User: The target is nicotinamide-nucleotide adenylyltransferase from Pyrodictiaceae: MYLTDILNFLAYSSSLDEGLSNLSNALFNVSKASLIKRLDNVNSSPSRGCSVASRCVYVGRFQPPHCGHLHVIKWALQYCDELIIVVGSAQESYTLKNPFTAGERLEMLRLALADEGLDISRFWLIPLQDIAMNSVWVRYLEVNLPKFNRAVSRNPLVVKLFRDYGYEVLIPPAYKREVCSGTRIRQLMLSNDSRWEKLVTPSVAEYIRHIGGVERIVLLAHGD

The starting minibinder is: MSEKEEEEASDELYDLMFKYVNGEPEETVLKEMKKVFEKYGIPVEDKKILLLLRYVKEMAEDQ

A model of the two together, with the target as the first chain:
């Protein structure tokens, strides 16, 4: 199970550069039987009413929201009727790794979803602070979020936490990880390299320029 | 290796990976992960453990 995932990584990895984008699919097996079981439960209850739609939770930092995140979101909507997008580390802002506030990230997500023509009624956008106790993190989500059935994540630590609570986790395919990553985008901003603008949606790029986001990152890198 | 021992090893290794992502120094976490692998009789090269730690940190940072 989880030890097997670790051992498989150790057996198949030869360098950090080799297969990073593809290793998570080999390491984290989403049980087809578990997915079919959940779908059968939904399909076997064409009841007169209040059956909960398939609702998934997707946790990220969104610093900023980018092409990789949107690829995951669009992929997830093929399997989930609704998506709870959790803006994690909501307490973090004005640092090199977390330059944008939770409020700014919520605004950027709303703009990105609109730019992609997605139906906003399928989403909740909810900021959550970090907590120190990993073993209760999923319960913390259960208390603070609308009810959900499944999770969506490529992060192996997030996958483990949800699986410990018995949730099925959908593992989306990688998408241009060497380019569509928050780390790469923030590095481009730090270098005053305008290529970052192509890695977010047009309205998100405009919003980041409007709030002086590039200047913020440059200042943070040179500030005492 | 019993099912109980596998669960214990997994819990210890994942706890260390969480510490690394949360800022614990790489050398400290590497040393502790080696102790866990030795405890459960799993031979692993240091290079492989470092690849695992850096992979996990990369995934956490790019979320």
């Amino acid at each position: 199970m989880y030890l097997t995932d670790i051992l498989n990584f150790l057996a198949y990895s030869s360098s950090l550069d080799e297969g990073l984008s593809n290793l998570s699919n080999a390491l984290f097996n989403v049980s087809k039987a578990s997915l079919i079981k959940r779908l059968d439960n939904v399909n076997s209850s064409p009841s007169r009413g209040c059956s909960v739609a398939s609702r998934c939770v997707y946790v990220g930092r969104f610093q900023p929201p980018h092409c990789g995140h949107l690829h995951v979101i669009k992929w997830a909507l093929q399997y989930c009727d609704e998506l709870i997008i959790v803006v994690g580390s909501a307490q973090e802002s004005y640092t090199l790794k977390n330059p944008f506030t939770a409020g700014e990230r919520l605004e950027m997500l709303r703009l990105a979803l609109a730019d992609e023509g997605l139906d906003i009624s399928r989403f909740w956008l909810i900021p959550l602070q970090d907590i120190a106790m990993n073993s209760v993190w999923v319960r913390y989500l259960e208390v603070n979020l609308p009810k959900f059935n499944r999770a969506v994540s490529r992060n192996p630590l997030v996958v483990k936490l949800f699986r410990d609570y018995g949730y099925e986790v959908l593992i989306p395919p990688a998408y241009k990880r060497e380019v569509c990553s928050g780390t790469r985008i923030r590095q481009l901003m730090l270098s005053n390299d305008s290529r970052w603008e192509k890695l977010v949606t047009p309205s998100v790029a405009e919003y980041i320029r409007h709030i002086g986001g590039v200047e913020r990152i440059v200042l943070l890198a040179h500030g005492d | 290796m019993s099912e109980k021992e596998e669960e214990e090893a997994s819990d210890e290794l994942y706890d260390l990976m969480f510490k690394y992502v949360n800022g614990e120094p790489e050398e400290t976490v590497l040393k502790e992960m080696k102790k866990v692998f030795e405890k459960y009789g799993i031979p692993v090269e240091d290079k492989k453990i470092l690849l695992l730690l850096r992979y996990v940190k990369e995934m956490a940072e790019d979320q």

All structures and binding outcomes here are computed predictions, not measurements.

In the first round, does predicted binding go down after the binder swap p.Met59Glu?

Expert: No, it is predicted to go up. Met59, on the binder's third helix, lies against target Asn155, Pro156 and Arg177. Glutamate keeps the Pro156 contact and forms salt bridges with target Arg154 and Arg177, so a negative charge appears to suit this basic patch. The variant becomes the baseline.

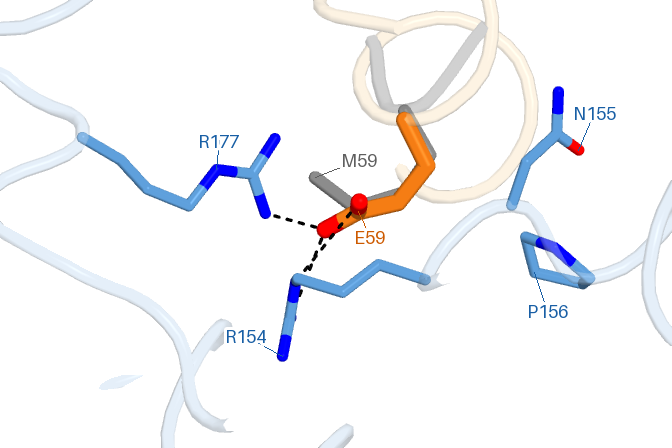
p.Met59Glu beside target Arg154, Asn155, Pro156 and Arg177, with the old side chain gray, the new one orange and target residues blue. The close-ups each come from a single predicted structure, whose polar contacts are dashed; the description keeps to bonds found in a majority of the models.

User: Compare p.Leu52Phe with that baseline: which is predicted to bind more tightly?

Expert: The variant. Leu52, also on the binder's third helix, touches Phe9 and Leu10 of a target helix. Phenylalanine keeps both and reaches target Ile6, suggesting that the larger ring covers this hydrophobic surface more fully. Phe52 joins Glu59 in the baseline.

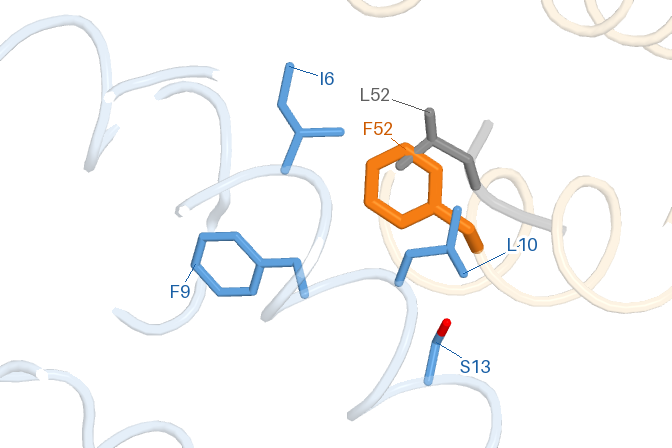
p.Leu52Phe with target Ile6, Phe9, Leu10 and Ser13.

User: Is predicted binding preserved, improved or reduced following p.Tyr55Met?

Expert: Reduced, so tyrosine stays. From the binder's third helix, Tyr55 nestles among target Phe9, Tyr12, Ser13, Leu16, Pro156 and Arg177 and hydrogen-bonds to the backbone of Arg154. Methionine retains only Phe9 and meets target Leu20 and Leu23 instead. A flexible chain probably cannot replace the ring's broad face.

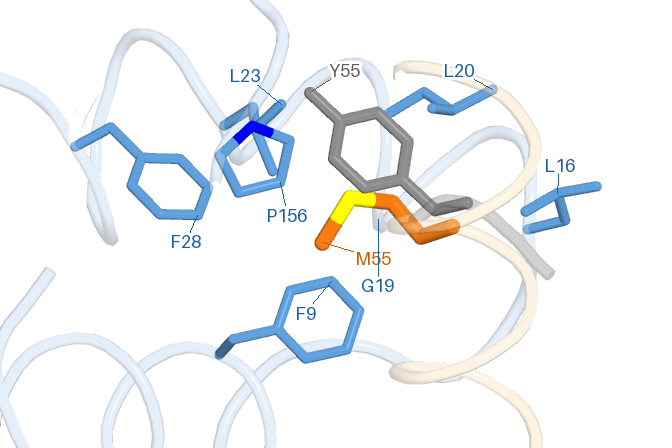
p.Tyr55Met with target Phe9, Leu20, Leu23 and Pro156.

User: Does p.Tyr55Arg bring stronger predicted binding than the baseline?

Expert: No, modelled binding weakens sharply, and the swap is dropped. The tyrosine's packing and hydrogen bond disappear, and a positive charge now sits close to target Arg154 and Arg177. Repulsion likely compounds the loss of the ring.

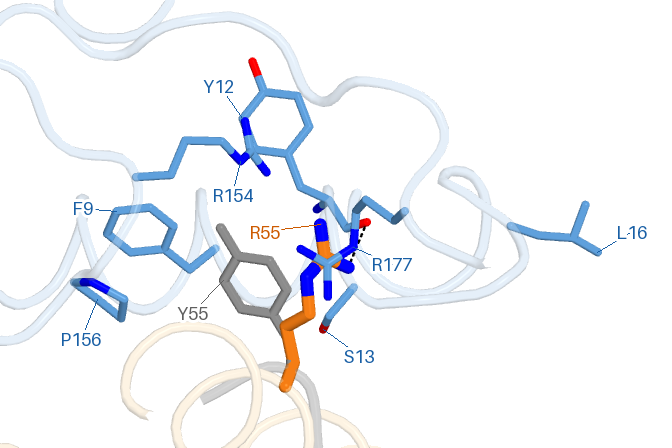
p.Tyr55Arg with target Phe9, Tyr12, Arg154 and Arg177.

User: Is p.Tyr55Phe/p.Glu59Lys/p.Gln63Arg expected to be a stronger or weaker binder than the baseline?

Expert: Far weaker, and none of it is kept. The variant has no reliable placement, so its contacts are unknown. In the baseline, binder Glu59 pairs with target Arg154 and Arg177, while the binder's terminal Gln63 bonds backbone to backbone with target Arg61. Adding positive charges near these arginines is plausibly unfavorable, but this round cannot separate the swaps.

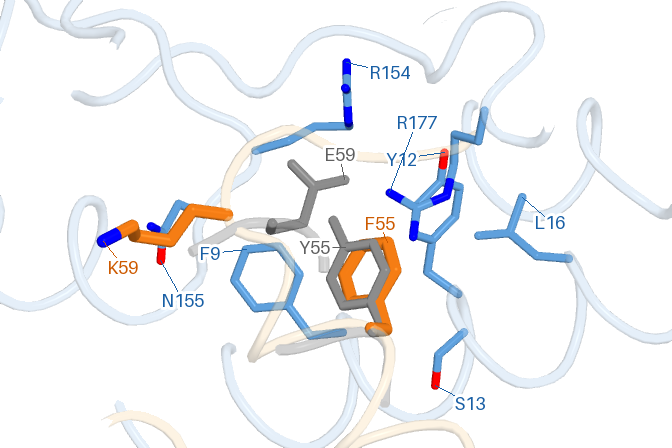
p.Tyr55Phe/p.Glu59Lys laid onto the earlier design's pose, with target Phe9, Arg154, Asn155 and Arg177.

User: Does predicted binding go down with p.Tyr55Phe alone?

Expert: Yes, it goes down, so Tyr55 remains. Without the hydroxyl, the hydrogen bond to target Arg154 is gone. The ring still touches target Phe9 and Pro156, but leaves Tyr12, Ser13, Leu16 and Arg177 for Leu20 and Leu23. The hydroxyl may help hold a ring of this size in place.

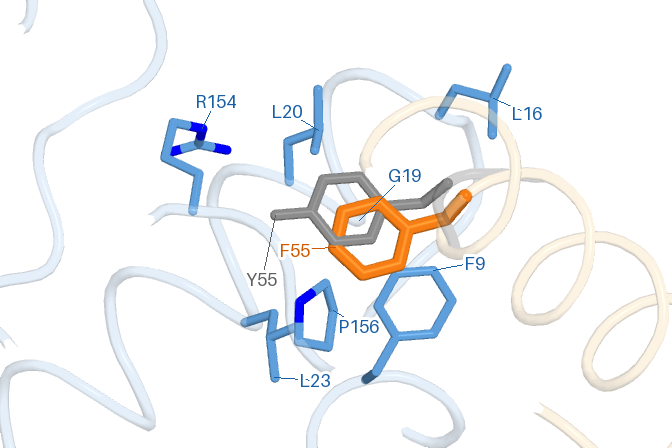
p.Tyr55Phe with target Phe9, Leu20, Leu23, Arg154 and Pro156.

User: Between p.Lys48Arg and the baseline, which has the tighter computed binding?

Expert: The baseline, by a wide margin, so it stands. Lys48, on the binder's third helix, rests against target Ser14. Arginine instead contacts target Leu10 and Ser13, hydrogen-bonding to the latter. Meanwhile, binder Ile42 loses target Leu3 and binder Tyr55 loses target Tyr12, so the new bonds may come at the expense of packing elsewhere.

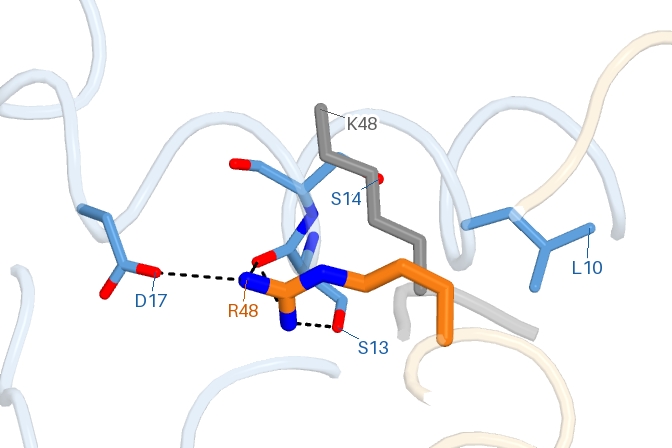
p.Lys48Arg with target Leu10, Ser13, Ser14 and Asp17.

User: Does p.Glu6Tyr/p.Tyr55Phe/p.Glu59Met preserve, improve or reduce predicted binding?

Expert: It reduces it greatly and is discarded. The binder shifts on the target. Position 6, on its first helix, loses target Leu3, and neither Tyr6 nor Phe55 finds a stable partner. Met59 touches target Arg154 and Asn155 but cannot form salt bridges. Earlier rounds favor Tyr55 and Glu59 over these replacements, while Tyr6's share is unknown.

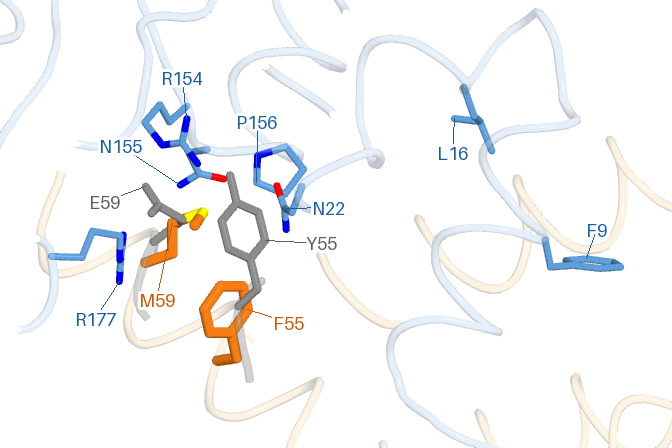
p.Tyr55Phe/p.Glu59Met with target Phe9, Arg154, Asn155 and Arg177.

User: Is p.Tyr55Trp predicted to be a stronger or weaker binder?

Expert: Neither, it is about on par, and the baseline keeps tyrosine. Tryptophan lacks the hydrogen bond to target Arg154 but holds on to Phe9, Tyr12, Ser13 and Pro156. That bond thus seems dispensable when a larger ring preserves the contacts with Tyr12 and Ser13, which methionine, arginine and phenylalanine all lose.

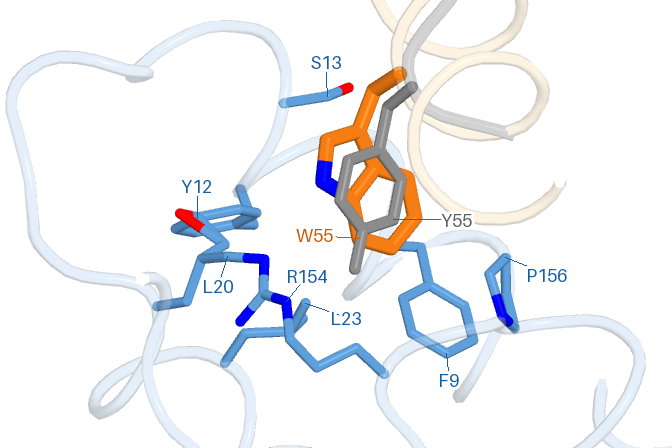
p.Tyr55Trp with target Phe9, Tyr12, Ser13 and Pro156.

User: After p.Ser10Gln/p.Tyr55Phe/p.Glu59Tyr, does predicted binding fall?

Expert: Yes, steeply, and the baseline is unchanged. Ser10, on the binder's first helix, normally sits against target Tyr2 and Leu3. The variant's position is too uncertain to assign new contacts. Removing the binder's Tyr55 hydroxyl and Glu59 charge probably contributes, but the effect of the longer glutamine is not isolated.

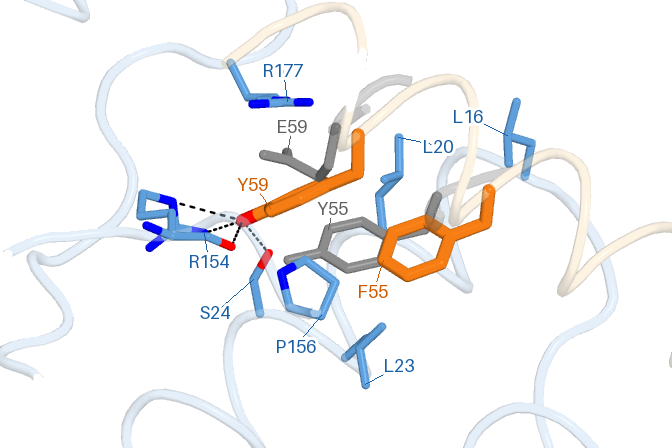
p.Tyr55Phe/p.Glu59Tyr with target Leu16, Leu20, Arg154 and Arg177.

User: Which is expected to bind more tightly, p.Tyr14Trp or the baseline?

Expert: The baseline, by far, so Tyr14 stays. On the binder's first helix, it spans target Tyr2, Ile6, Leu157 and Lys160. Tryptophan trades Tyr2 for target Met1 and Pro156, while nearby binder Met17 loses target Leu157 and binder Tyr55 loses target Tyr12. The bulkier ring may unsettle the surrounding fit.

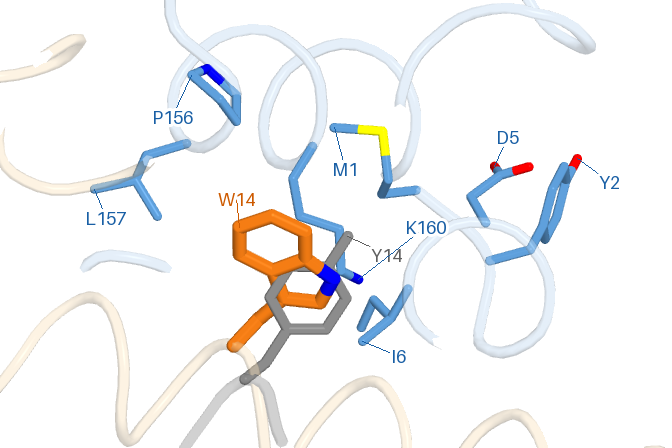
p.Tyr14Trp with target Met1, Tyr2, Ile6, Leu157 and Lys160.

User: Is modelled binding preserved, improved or reduced following p.Gln63Tyr?

Expert: Much reduced, so the swap is left out. The binder's last residue keeps its backbone hydrogen bond to target Arg61, and tyrosine adds packing against target Val59, Gly60 and Arg61. Binder Tyr55 loses its bond to target Arg154, but the contacts do not clearly explain so large a drop.

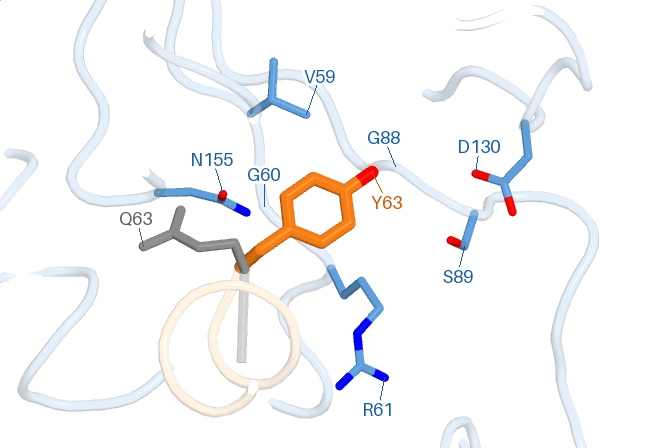
p.Gln63Tyr with target Val59, Gly60 and Arg61.

User: Does p.Glu61Tyr strengthen predicted binding?

Expert: No, it weakens it markedly and is not adopted. Glu61, late in the binder's third helix, hydrogen-bonds through its backbone to target Arg61. Tyrosine keeps that bond and leans on the arginine, but the binder shifts, its Ser10, Ile42 and Tyr55 losing target Tyr2, Leu3 and Tyr12, respectively. Accommodating the ring seems to disturb distant packing.

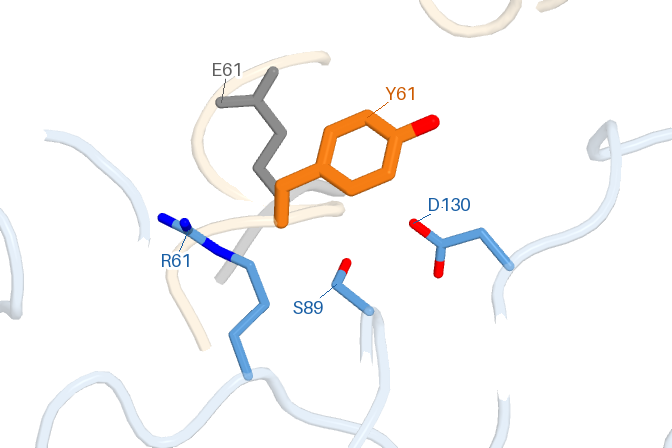
p.Glu61Tyr with target Arg61, Ser89 and Asp130, the old binder laid onto the new pose.

User: Is p.Glu58Gly a stronger or weaker binder in the predictions?

Expert: Far weaker, so the baseline holds. Glu58, on the binder's third helix, forms a salt bridge with target Arg177, which glycine scarcely reaches. The lost charge may matter, and so may glycine's flexibility, which tends to destabilize helices. This helix also carries Phe52, Tyr55 and Glu59.

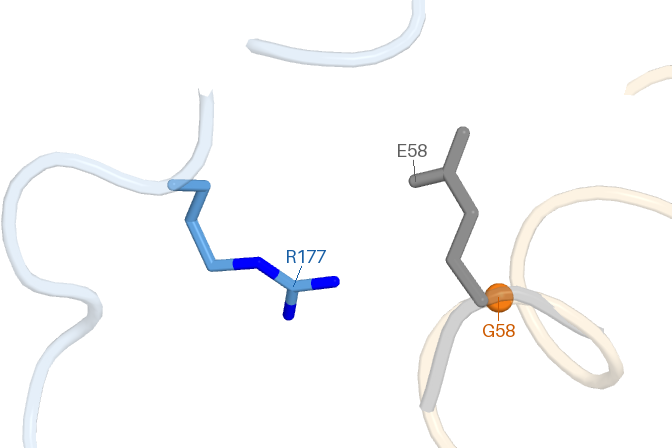
p.Glu58Gly with target Arg177.

User: Does predicted binding go down after p.Glu61Asp?

Expert: No, it stays about level, and Glu61 is retained. Aspartate preserves the backbone hydrogen bond to target Arg61 and adds a salt bridge with target Lys97. The extra pairing brings no clear benefit, perhaps because charged groups must give up favorable contacts with water to meet.

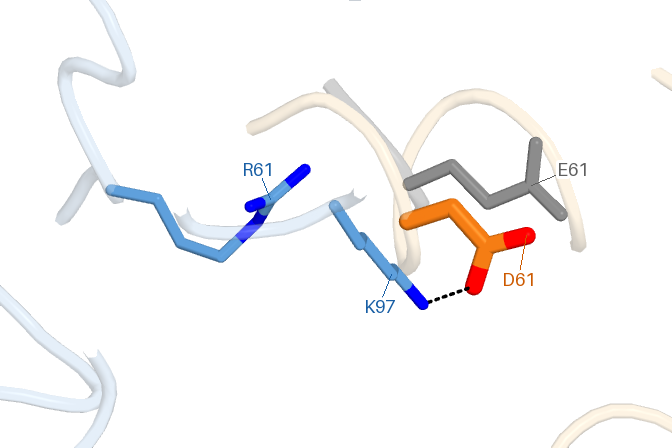
p.Glu61Asp with target Arg61 and Lys97.

User: Compare p.Val44Thr with the baseline: which is modelled to bind more tightly?

Expert: The baseline, which keeps its valine. Val44, in the loop before the binder's third helix, presses against target Leu10, whereas threonine only grazes it. Binder Phe52 loses that leucine too. Threonine is similar in shape but has a hydroxyl in place of a methyl, which probably suits this hydrophobic spot less well.

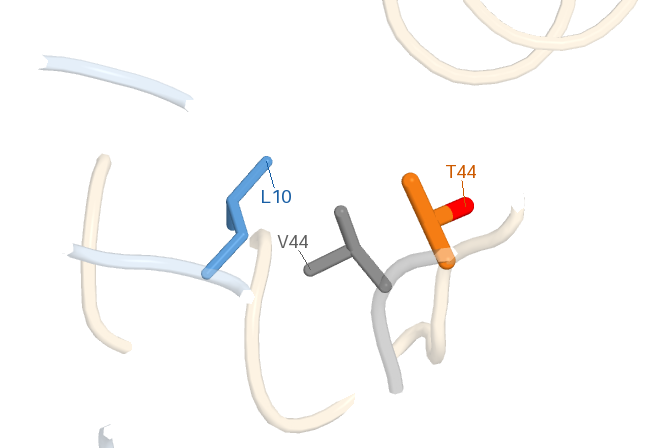
p.Val44Thr with target Leu10.

User: Is predicted binding preserved, improved or reduced following p.Glu6Ser/p.Glu58Asp/p.Ala60Gln?

Expert: Improved, and all three enter the baseline. Binder position 6 moves from target Leu3 to Met1. On the binder's third helix, Gln60 hydrogen-bonds to target Asn155, which alanine hardly reaches, while Asp58 gives up the salt bridge to target Arg177. No single swap can take the credit. That bridge does look dispensable here, hinting that glycine's cost at 58 involves more than its loss.

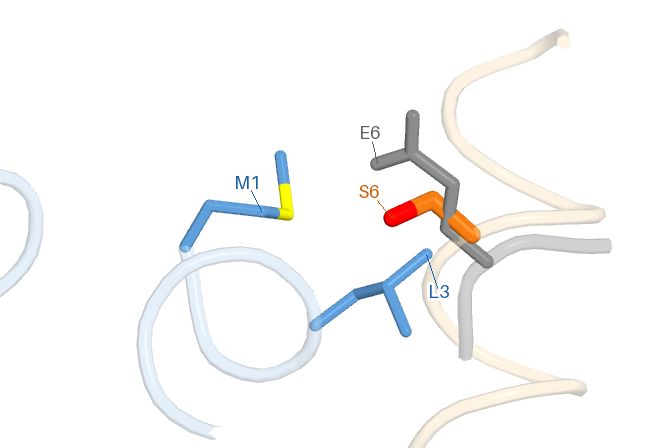
p.Glu6Ser with target Met1 and Leu3.

User: Does p.Phe18His/p.Phe52Leu/p.Gln60Asp bring stronger predicted binding than this new baseline?

Expert: No, it is expected to weaken, and the swaps are dropped. Phe18, on the binder's first helix, contacts target Asn134, Leu157 and Leu161. Histidine adds a hydrogen bond to Asn134 but loses Leu161. Binder Leu52 loses target Ile6, while Asp60 still bonds to target Asn155. Reduced hydrophobic packing is a plausible cause, consistent with the second round, though the individual effects are unresolved.

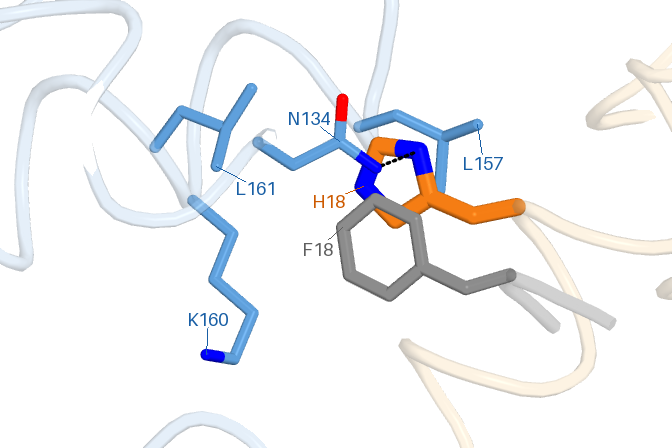
p.Phe18His with target Asn134, Leu157, Lys160 and Leu161.

User: Which design comes out best overall?

Expert: The one carrying p.Glu6Ser/p.Leu52Phe/p.Glu58Asp/p.Met59Glu/p.Ala60Gln. Its interface is confidently modelled, and it is predicted to bind far better than the starting design.

Its sequence is: MSEKESEEASDELYDLMFKYVNGEPEETVLKEMKKVFEKYGIPVEDKKILLFLRYVKDEQEDQ

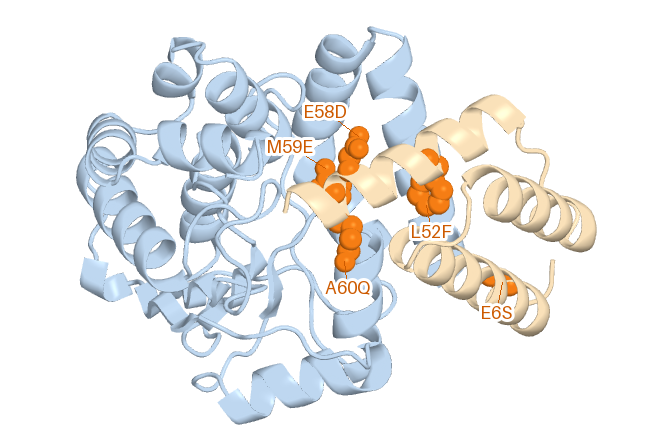
The whole final complex, with the target pale blue, the binder pale orange and side chains that differ from the start as orange spheres.

User: What does this target want from a binder?

Expert: The predictions favor hydrophobic coverage of two target patches. Binder Phe52 and Val44 help cover the helix bearing target Ile6, Phe9 and Leu10, while binder Tyr14 and Phe18 meet the surface around target Leu157. At binder position 55, they favor tyrosine or tryptophan, rings that stay against target Tyr12 and Ser13. At 59, they favor glutamate facing target Arg154 and Arg177. Binder Ser6, Asp58 and Gln60 are supported only as a set.

On the binder, the predictions argue against positive charge near those target arginines, glycine at 58, threonine at 44, and the bulkier Trp14, Arg48, Tyr61 and Tyr63. Each of those larger residues gains local contacts while others vanish elsewhere, so the favored swaps are those that suit their own patch and leave the wider fit largely intact.